# Editing a minibinder against a Bacteroidota response regulator

The target is a response regulator from Bacteroidota, possibly a single domain of it.

Target sequence: MKKIAVLDDDLVVLEILEVALGNLYEVKLFDHPNKLISYLDNELPDLIVMDYLLHEKNGDLISKQIKENPVTNHIPIIMFSASILKPEIIENSKCDAYIAKPFDLAELENTIAHHLQNHS

Starting binder: ELEPLLEKLRDRIDEPGDRKTLRIAFFLYLEASEYARDRGEEELGREFRRAMRRFLRRYRRHQRQ

The two are predicted to dock like this:
């Protein structure tokens, strides 16, 4: 079963995504970037889904950090945000996909499946 | 204006918990949550979260049956 890490400071989003994805994937939930980074020191998920707006650092910086680390740089990253992001922010994040809020769960599910196919 | 969005979310979360209802409720929640955040409407944001948590409890119960 493929493993999906989800990073979002909104616990309700985390709960919804666990319910929506949990029948197909092993889902790991993180409400703070430091917890995700610590997890990556010990285990590697098959894909990461993250929100752009996070308290300590924005998701573009976290995505860039993961992609610049040779141990984790292969992990596909899907980022989502309600804000209209400047193209340079998205580009510098090195994320593999960007989804604007609000989005349909089906769009996220299809994007996850697409990037997991390419990973295997 | 926020009341119509809240009412739409409440209408959807009282329906039986199927996959289509989850998709619609989540879409509306994302919209409502960002609207409340952008305006600093903390209490309204809490109301949306409470409503969505009630939906999730019913949805999970339905999935078990």
């Amino acid at each position: 079963m493929k493993k999906i890490a989800v990073l979002d400071d909104d616990l309700v989003v985390l709960e919804i995504l666990e319910v929506a994805l949990g029948n197909l994937y092993e889902v790991k939930l993180f409400d703070h970037p430091n917890k995700l980074i610590s997890y990556l020191d010990n285990e590697l998920p098959d894909l990461i889904v993250m929100d752009y707006l996070l308290h300590e650092k924005n998701g573009d910086l976290i995505s860039k950090q993961i992609k610049e680390n040779p141990v984790t740089n292969h992990i596909p990253i899907i980022m989502f945000s309600a804000s209209i992001l400047k193209p340079e922010i998205i580009e510098n994040s090195k994320c593999d996909a960007y989804i604007a809020k609000p989005f349909d769960l089906a769009e996220l599910e299809n994007t996850i499946a697409h990037h997991l196919q390419n990973h295997s | 204006e926020l009341e119509p969005l809240l009412e739409k979310l409440r209408d959807r979360i009282d329906e039986p918990g199927d996959r289509k209802t989850l998709r619609i409720a989540f879409f509306l929640y994302l919209e409502a949550s960002e609207y409340a955040r952008d305006r600093g409407e903390e209490e309204l944001g809490r109301e949306f979260r409470r409503a969505m948590r009630r939906f999730l409890r019913r949805y999970r119960r339905h999935q078990r049956q």

All structures and binding changes here are computed predictions, not laboratory measurements.

## F26->S

The binder's F26, in helix 2, packs against the target's I16, L17, F103 and L105. Does serine give better predicted affinity than the starting design has?

Result: No, far poorer predicted affinity. The variant has no reliable docked position. In this design, the ring probably anchors the binder on a hydrophobic patch that serine cannot cover.

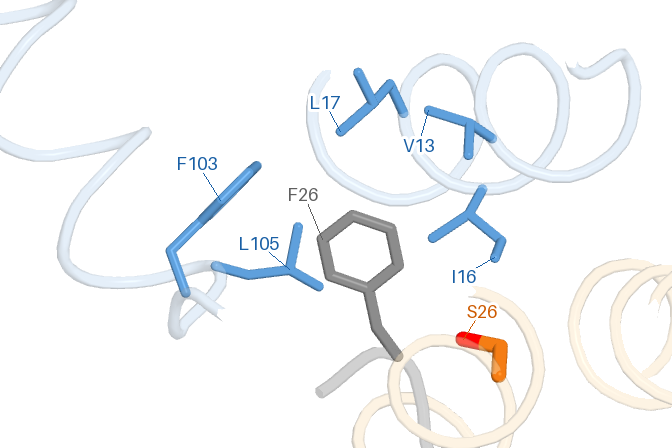
F26->S laid onto the starting pose near target I16, L17, F103 and L105, with the old side chain gray, the new one orange and target residues blue. Throughout, dashed lines are the polar contacts of just the one model drawn; the text counts only contacts that most of the models share.

## R49->Q

The binder's R49, in helix 3, rests on the target's V12. Does glutamine affect modelled binding?

Result: It doesn't appear to. Q49 still meets V12, suggesting that this contact needs no charge. The salt bridge from binder R53 to target E15 disappears without evident cost.

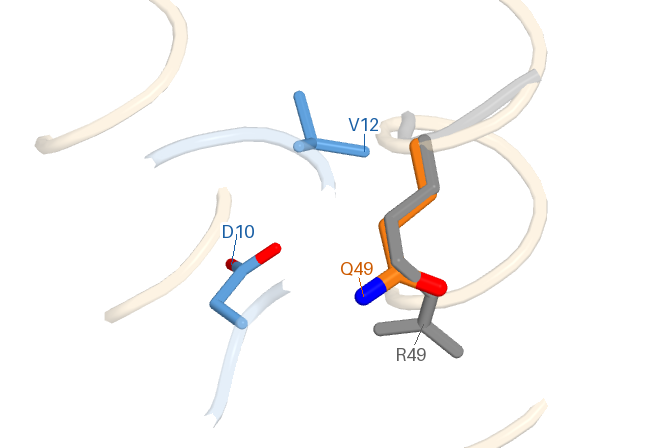
R49->Q near target D10 and V12.

## E47->Q

The binder's E47, in helix 3, makes no lasting target contact. Would glutamine strengthen the predicted grip?

Result: No, predicted binding stays roughly where it was. Q47 also stays off the target, so the charge removed probably matters little to the interface.

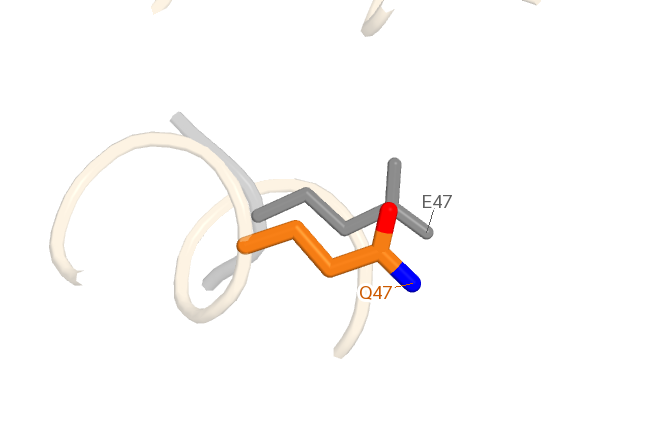
E47->Q, with no target residue close enough to draw.

## F27->Y

The binder's F27, in helix 2, lies against the target's loop residues P102 and F103. Does tyrosine make the modelled association less stable?

Result: No, predicted stability is about the same. Y27 keeps both contacts, as suits a similar ring. Elsewhere, binder R37 nears the like-charged target K101, and binder R60 stops packing on target V19.

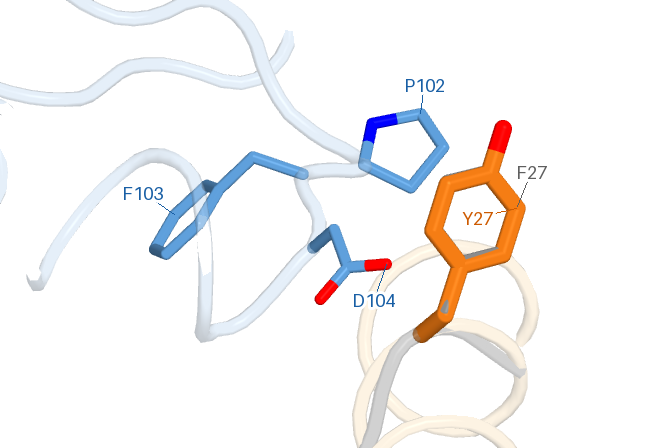
F27->Y beside target P102, F103 and D104.

## Q63->L

The binder's Q63, late in helix 3, only grazes the target's N23. Does leucine improve predicted affinity?

Result: No, predicted affinity is about equal. L63 finds no steady partner, so its hydrophobic surface apparently goes unused.

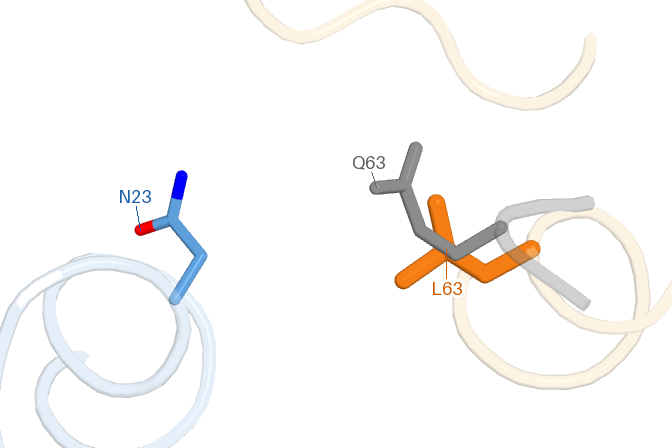
Q63->L near target N23.

## R19->K

The binder's R19, in helix 2, packs on the target's A20, hydrogen-bonds to its backbone and forms a salt bridge with target E109. Does lysine change computed binding?

Result: Apparently not. K19 keeps only the salt bridge, which suggests that the A20 contacts are dispensable.

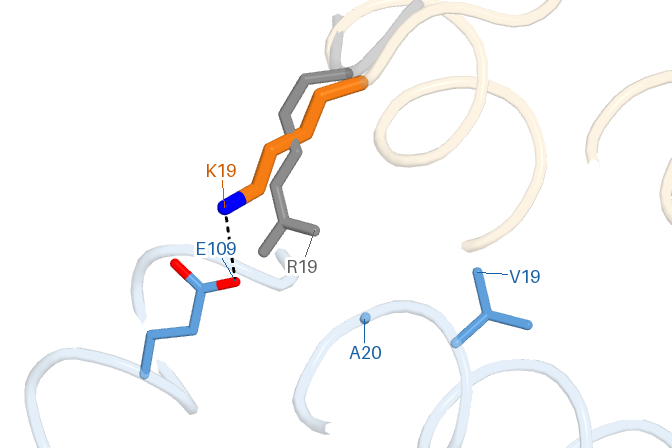
R19->K near target V19, A20 and E109.

## Y35->G

The binder's Y35, in helix 2, has no persistent contact with the target. Would glycine tighten the modelled grip?

Result: Yes, it strengthens predicted binding, and the edit is carried forward. G35 stays clear of the target too, so contacts do not explain the gain. Removing the ring may let the binder's helices settle differently.

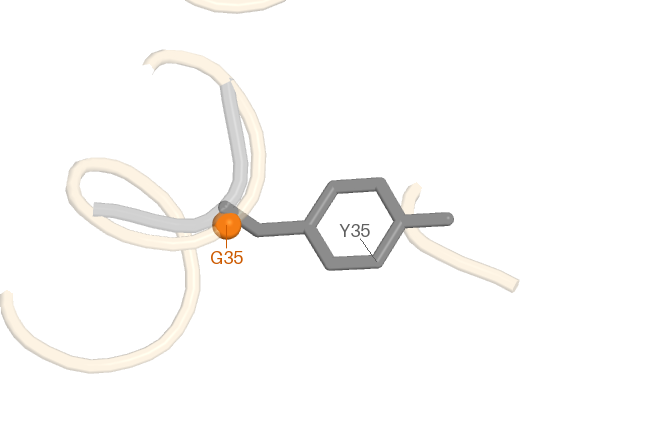
Y35->G, with no target residue within drawing range.

## L30->Y

In the best design so far, which now carries G35, helix 2 presses L30 against the target's K101, P102 and F103. Does tyrosine destabilize the predicted complex?

Result: Yes, the modelled association becomes less stable. Y30 keeps those partners and reaches target V13, but binder F26 loses target L17 and binder R37 loses target L53. The larger ring probably crowds the site and shifts the helix.

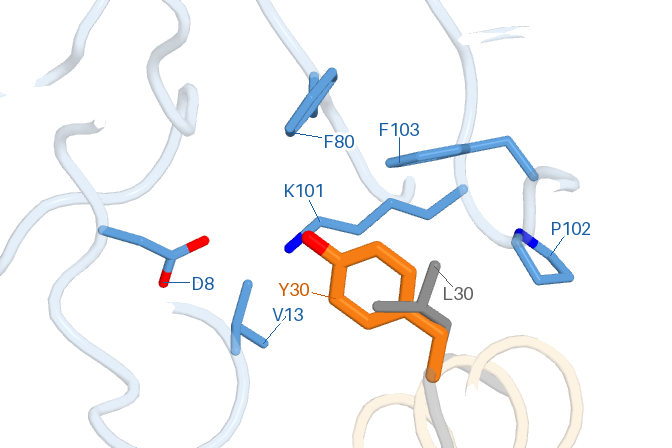
L30->Y among target V13, K101, P102 and F103.

## F27->M

The binder's F27 covers the target's P102 and F103. Does methionine give better computed affinity than the best design so far?

Result: No, about equal predicted affinity. M27 packs on target F103 and D104, while binder F26 slips off target L17. A long, flexible hydrophobic chain seems an adequate substitute for the ring.

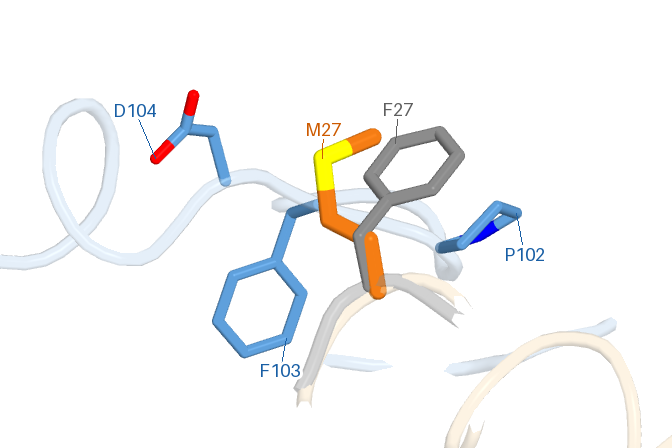
F27->M beside target P102, F103 and D104.

## R60->M

The binder's R60, in helix 3, forms a salt bridge with the target's E18 and leans on its V19. Does methionine affect predicted binding?

Result: It doesn't seem to. M60 loses the salt bridge but keeps V19, which binder L56 now touches too. The extra packing may compensate, or the exposed charge pair may contribute little.

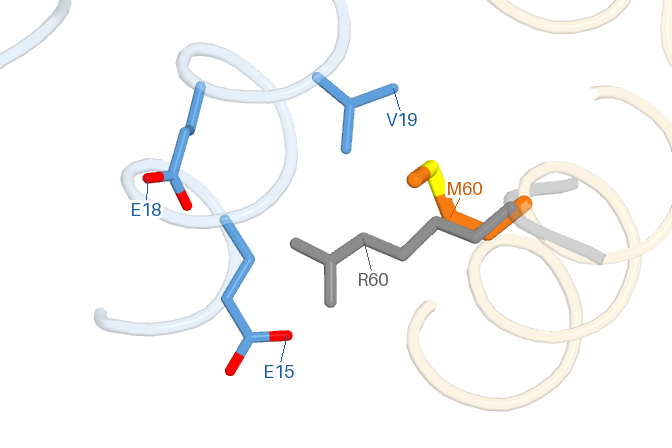
R60->M near target E15, E18 and V19.

## R49->Y

The binder's R49 packs on the target's V12. Would tyrosine strengthen the computed grip?

Result: No, it weakens the predicted grip. Y49 still touches V12, while binder F26 trades target L17 for V13. Since glutamine was tolerated earlier, the rigid ring may be nudging the binder out of place.

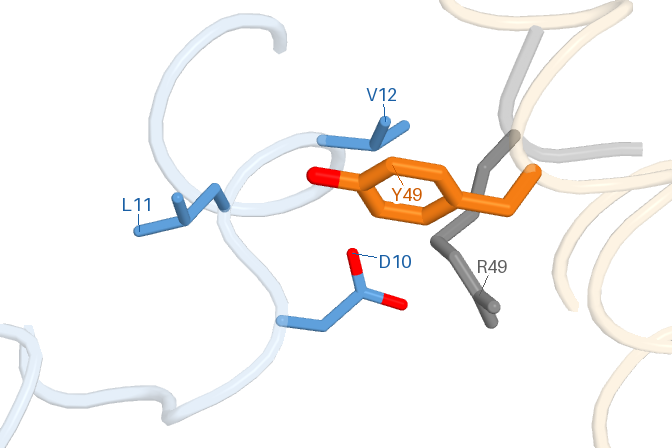
R49->Y near target D10, L11 and V12.

## R60->W

The binder's R60 meets the target's E18 and V19. Does tryptophan make the predicted association less stable?

Result: Yes, the modelled complex becomes far less stable. W60 keeps V19 without the salt bridge, and binder F26 gains target V13. Methionine lost the same bridge harmlessly, so bulk is the likelier cause, although the contacts do not account for so large a drop.

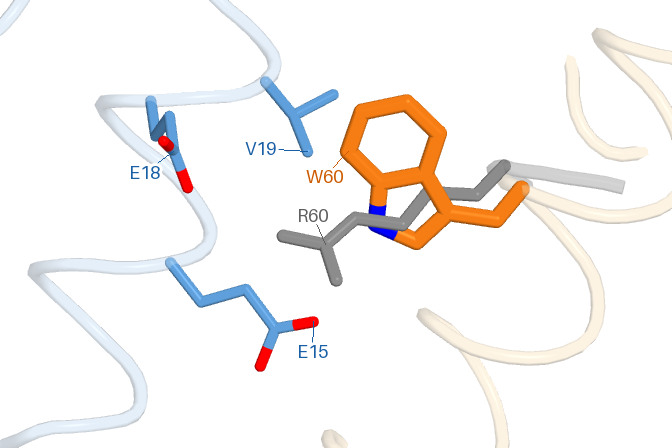
R60->W near target E15, E18 and V19.

## R60->E

Glutamate reverses the charge with which the binder's R60 pairs with the target's E18. Does it improve predicted affinity?

Result: No, predicted affinity is about equal. E60 retains target V19, and binder L56 again joins it there. Even a like charge near E18 is tolerated, so a slender, flexible shape probably matters more here than charge.

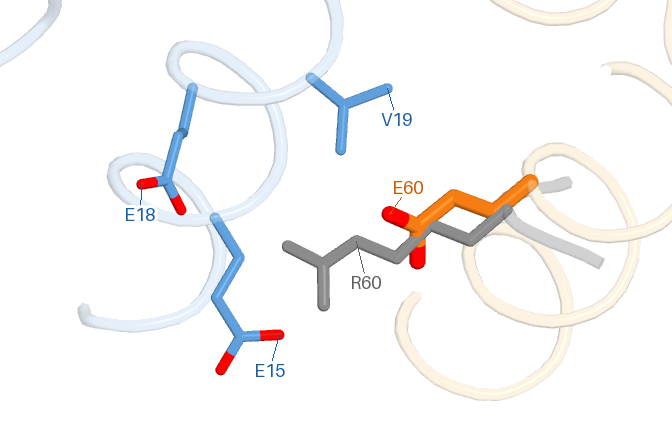
R60->E near target E15, E18 and V19.

## Y59->A

The binder's Y59, in helix 3, packs against the target's V19. Does alanine alter modelled binding?

Result: It seems to: predicted binding weakens sharply. A59 has no steady target contact, and binder R37 loses target L53. The ring likely provides hydrophobic cover for V19 that a methyl group cannot.

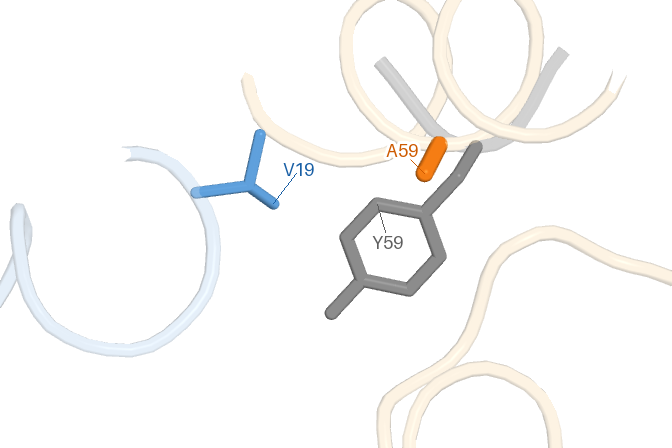
Y59->A beside target V19.

## R53->K

The binder's R53, in helix 3, touches the target's V12 and forms a salt bridge with its E15. Would lysine firm up the predicted grip?

Result: No, computed binding stays roughly level. K53 keeps V12 but releases E15, which pairs with binder R60 instead, perhaps making up the difference.

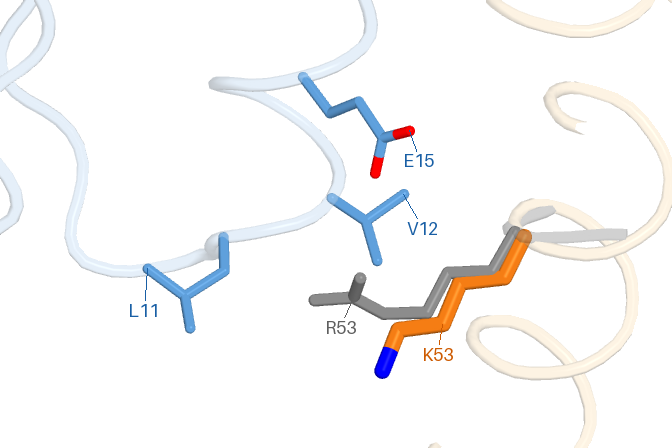
R53->K near target L11, V12 and E15.

## F26->S alongside G35

The binder's F26 still contacts the target's I16, L17, F103 and L105. With G35 present, does serine make the modelled association less stable?

Result: No, the predicted association becomes more stable, and the edit is carried forward. S26 touches only L105, and binder R37 loses target L53. However, binder L22 gains target V19 and binder Y29 gains target I16.

This edit was very damaging in the starting design, which differs only at position 35. G35 may allow an adjusted fit in which neighbours take over the ring's packing, though the contacts do not show how. An edit's outcome can depend on the design that receives it.

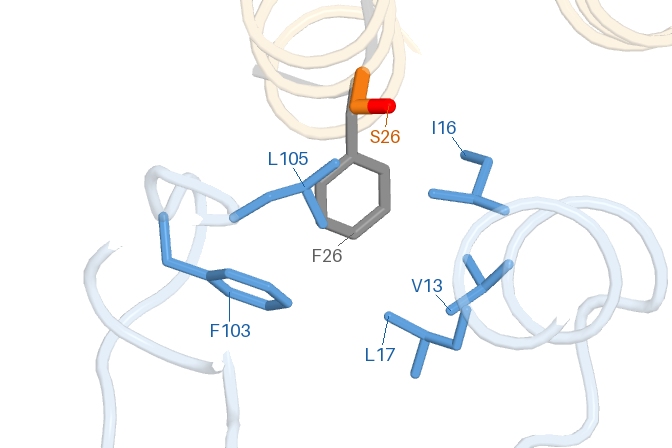
F26->S near target V13, I16, L17, F103 and L105.

## F27->A

In the best design so far, now carrying S26 and G35, F27 still rests on the target's P102 and F103. Does alanine raise predicted affinity?

Result: No, predicted affinity is poorer. A27 merely brushes P102. Together with the earlier tyrosine and methionine variants, this suggests that the position needs enough nonpolar bulk to reach the loop.

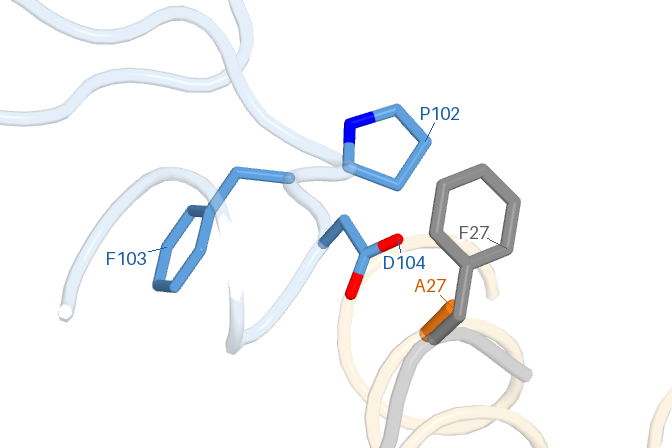
F27->A beside target P102, F103 and D104.

## E34->L

The binder's E34, in helix 2, packs on the target's A82 and K101 and forms a salt bridge with that lysine. Does leucine affect computed binding?

Result: It seems to: predicted binding weakens greatly, and no dependable binding arrangement emerges. Leucine cannot pair with K101, so this salt bridge may be what holds the helix in register.

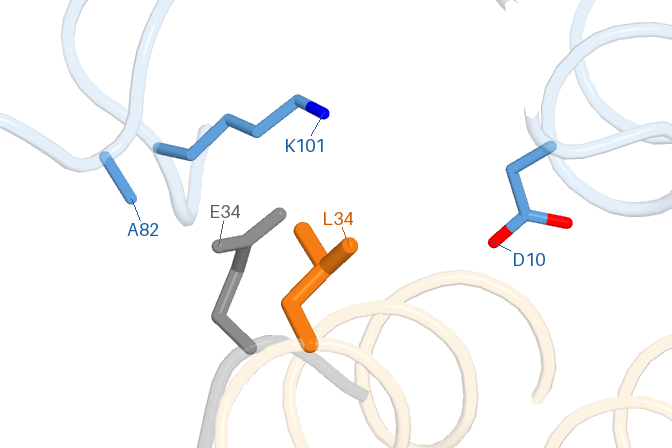
E34->L laid onto the earlier design's pose, near target D10, A82 and K101.

## L30->V

The binder's L30 now contacts the target's P102 and F103. Would valine strengthen the modelled grip?

Result: No, predicted binding stays about where it was. V30 touches both residues plus target K101, and binder S26 gains target I16. A compact aliphatic side chain apparently fits where tyrosine crowds.

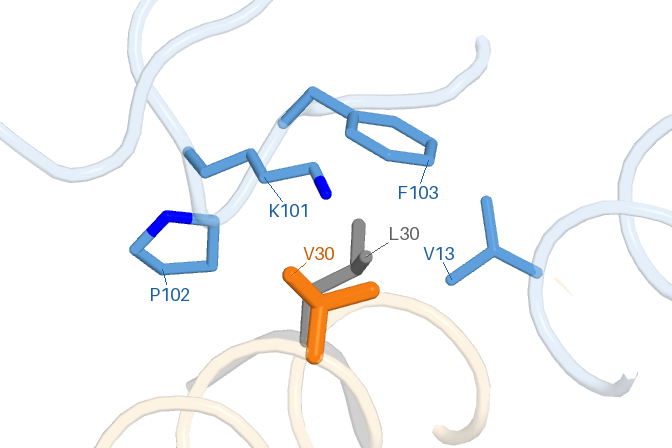
L30->V among target V13, K101, P102 and F103.

## What the predictions favor against this target

The best design overall carries F26->S/Y35->G. It has a confidently modelled interface and is predicted to bind better than the start.

Final binder: ELEPLLEKLRDRIDEPGDRKTLRIASFLYLEASEGARDRGEEELGREFRRAMRRFLRRYRRHQRQ

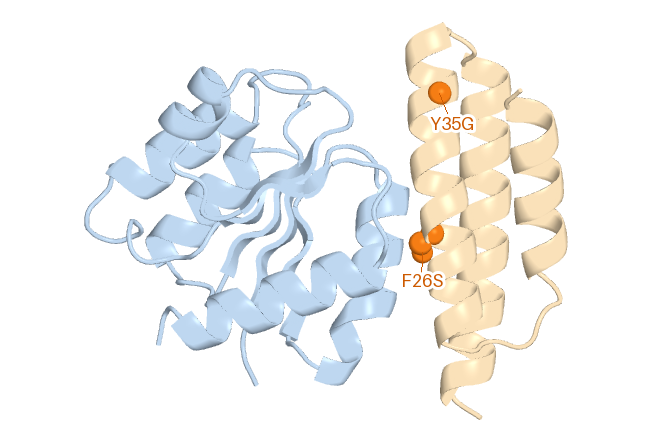
The final complex, with the target pale blue, the binder pale orange and the changed side chains as orange spheres.

On binder helix 2, the predictions favor glutamate at 34 facing target K101, a sizeable hydrophobic residue at 27 against target P102 and F103, and leucine or valine at 30. Glycine is favored over tyrosine at 35, and serine at 26 helps only alongside it. On helix 3, they favor tyrosine at 59 over target V19, with slender, flexible side chains at 49 and 60.

Binder L22, Y29, M52 and L56 also cover the target's hydrophobic surface, while binder R23 and R37 pair with target D104 and D9, but these positions are untested. The salt bridges to target E15 and E18 appear individually dispensable.

The predictions argue against large rings at binder positions 30, 49 and 60, alanine at 27 or 59, and leucine in place of the charge at 34.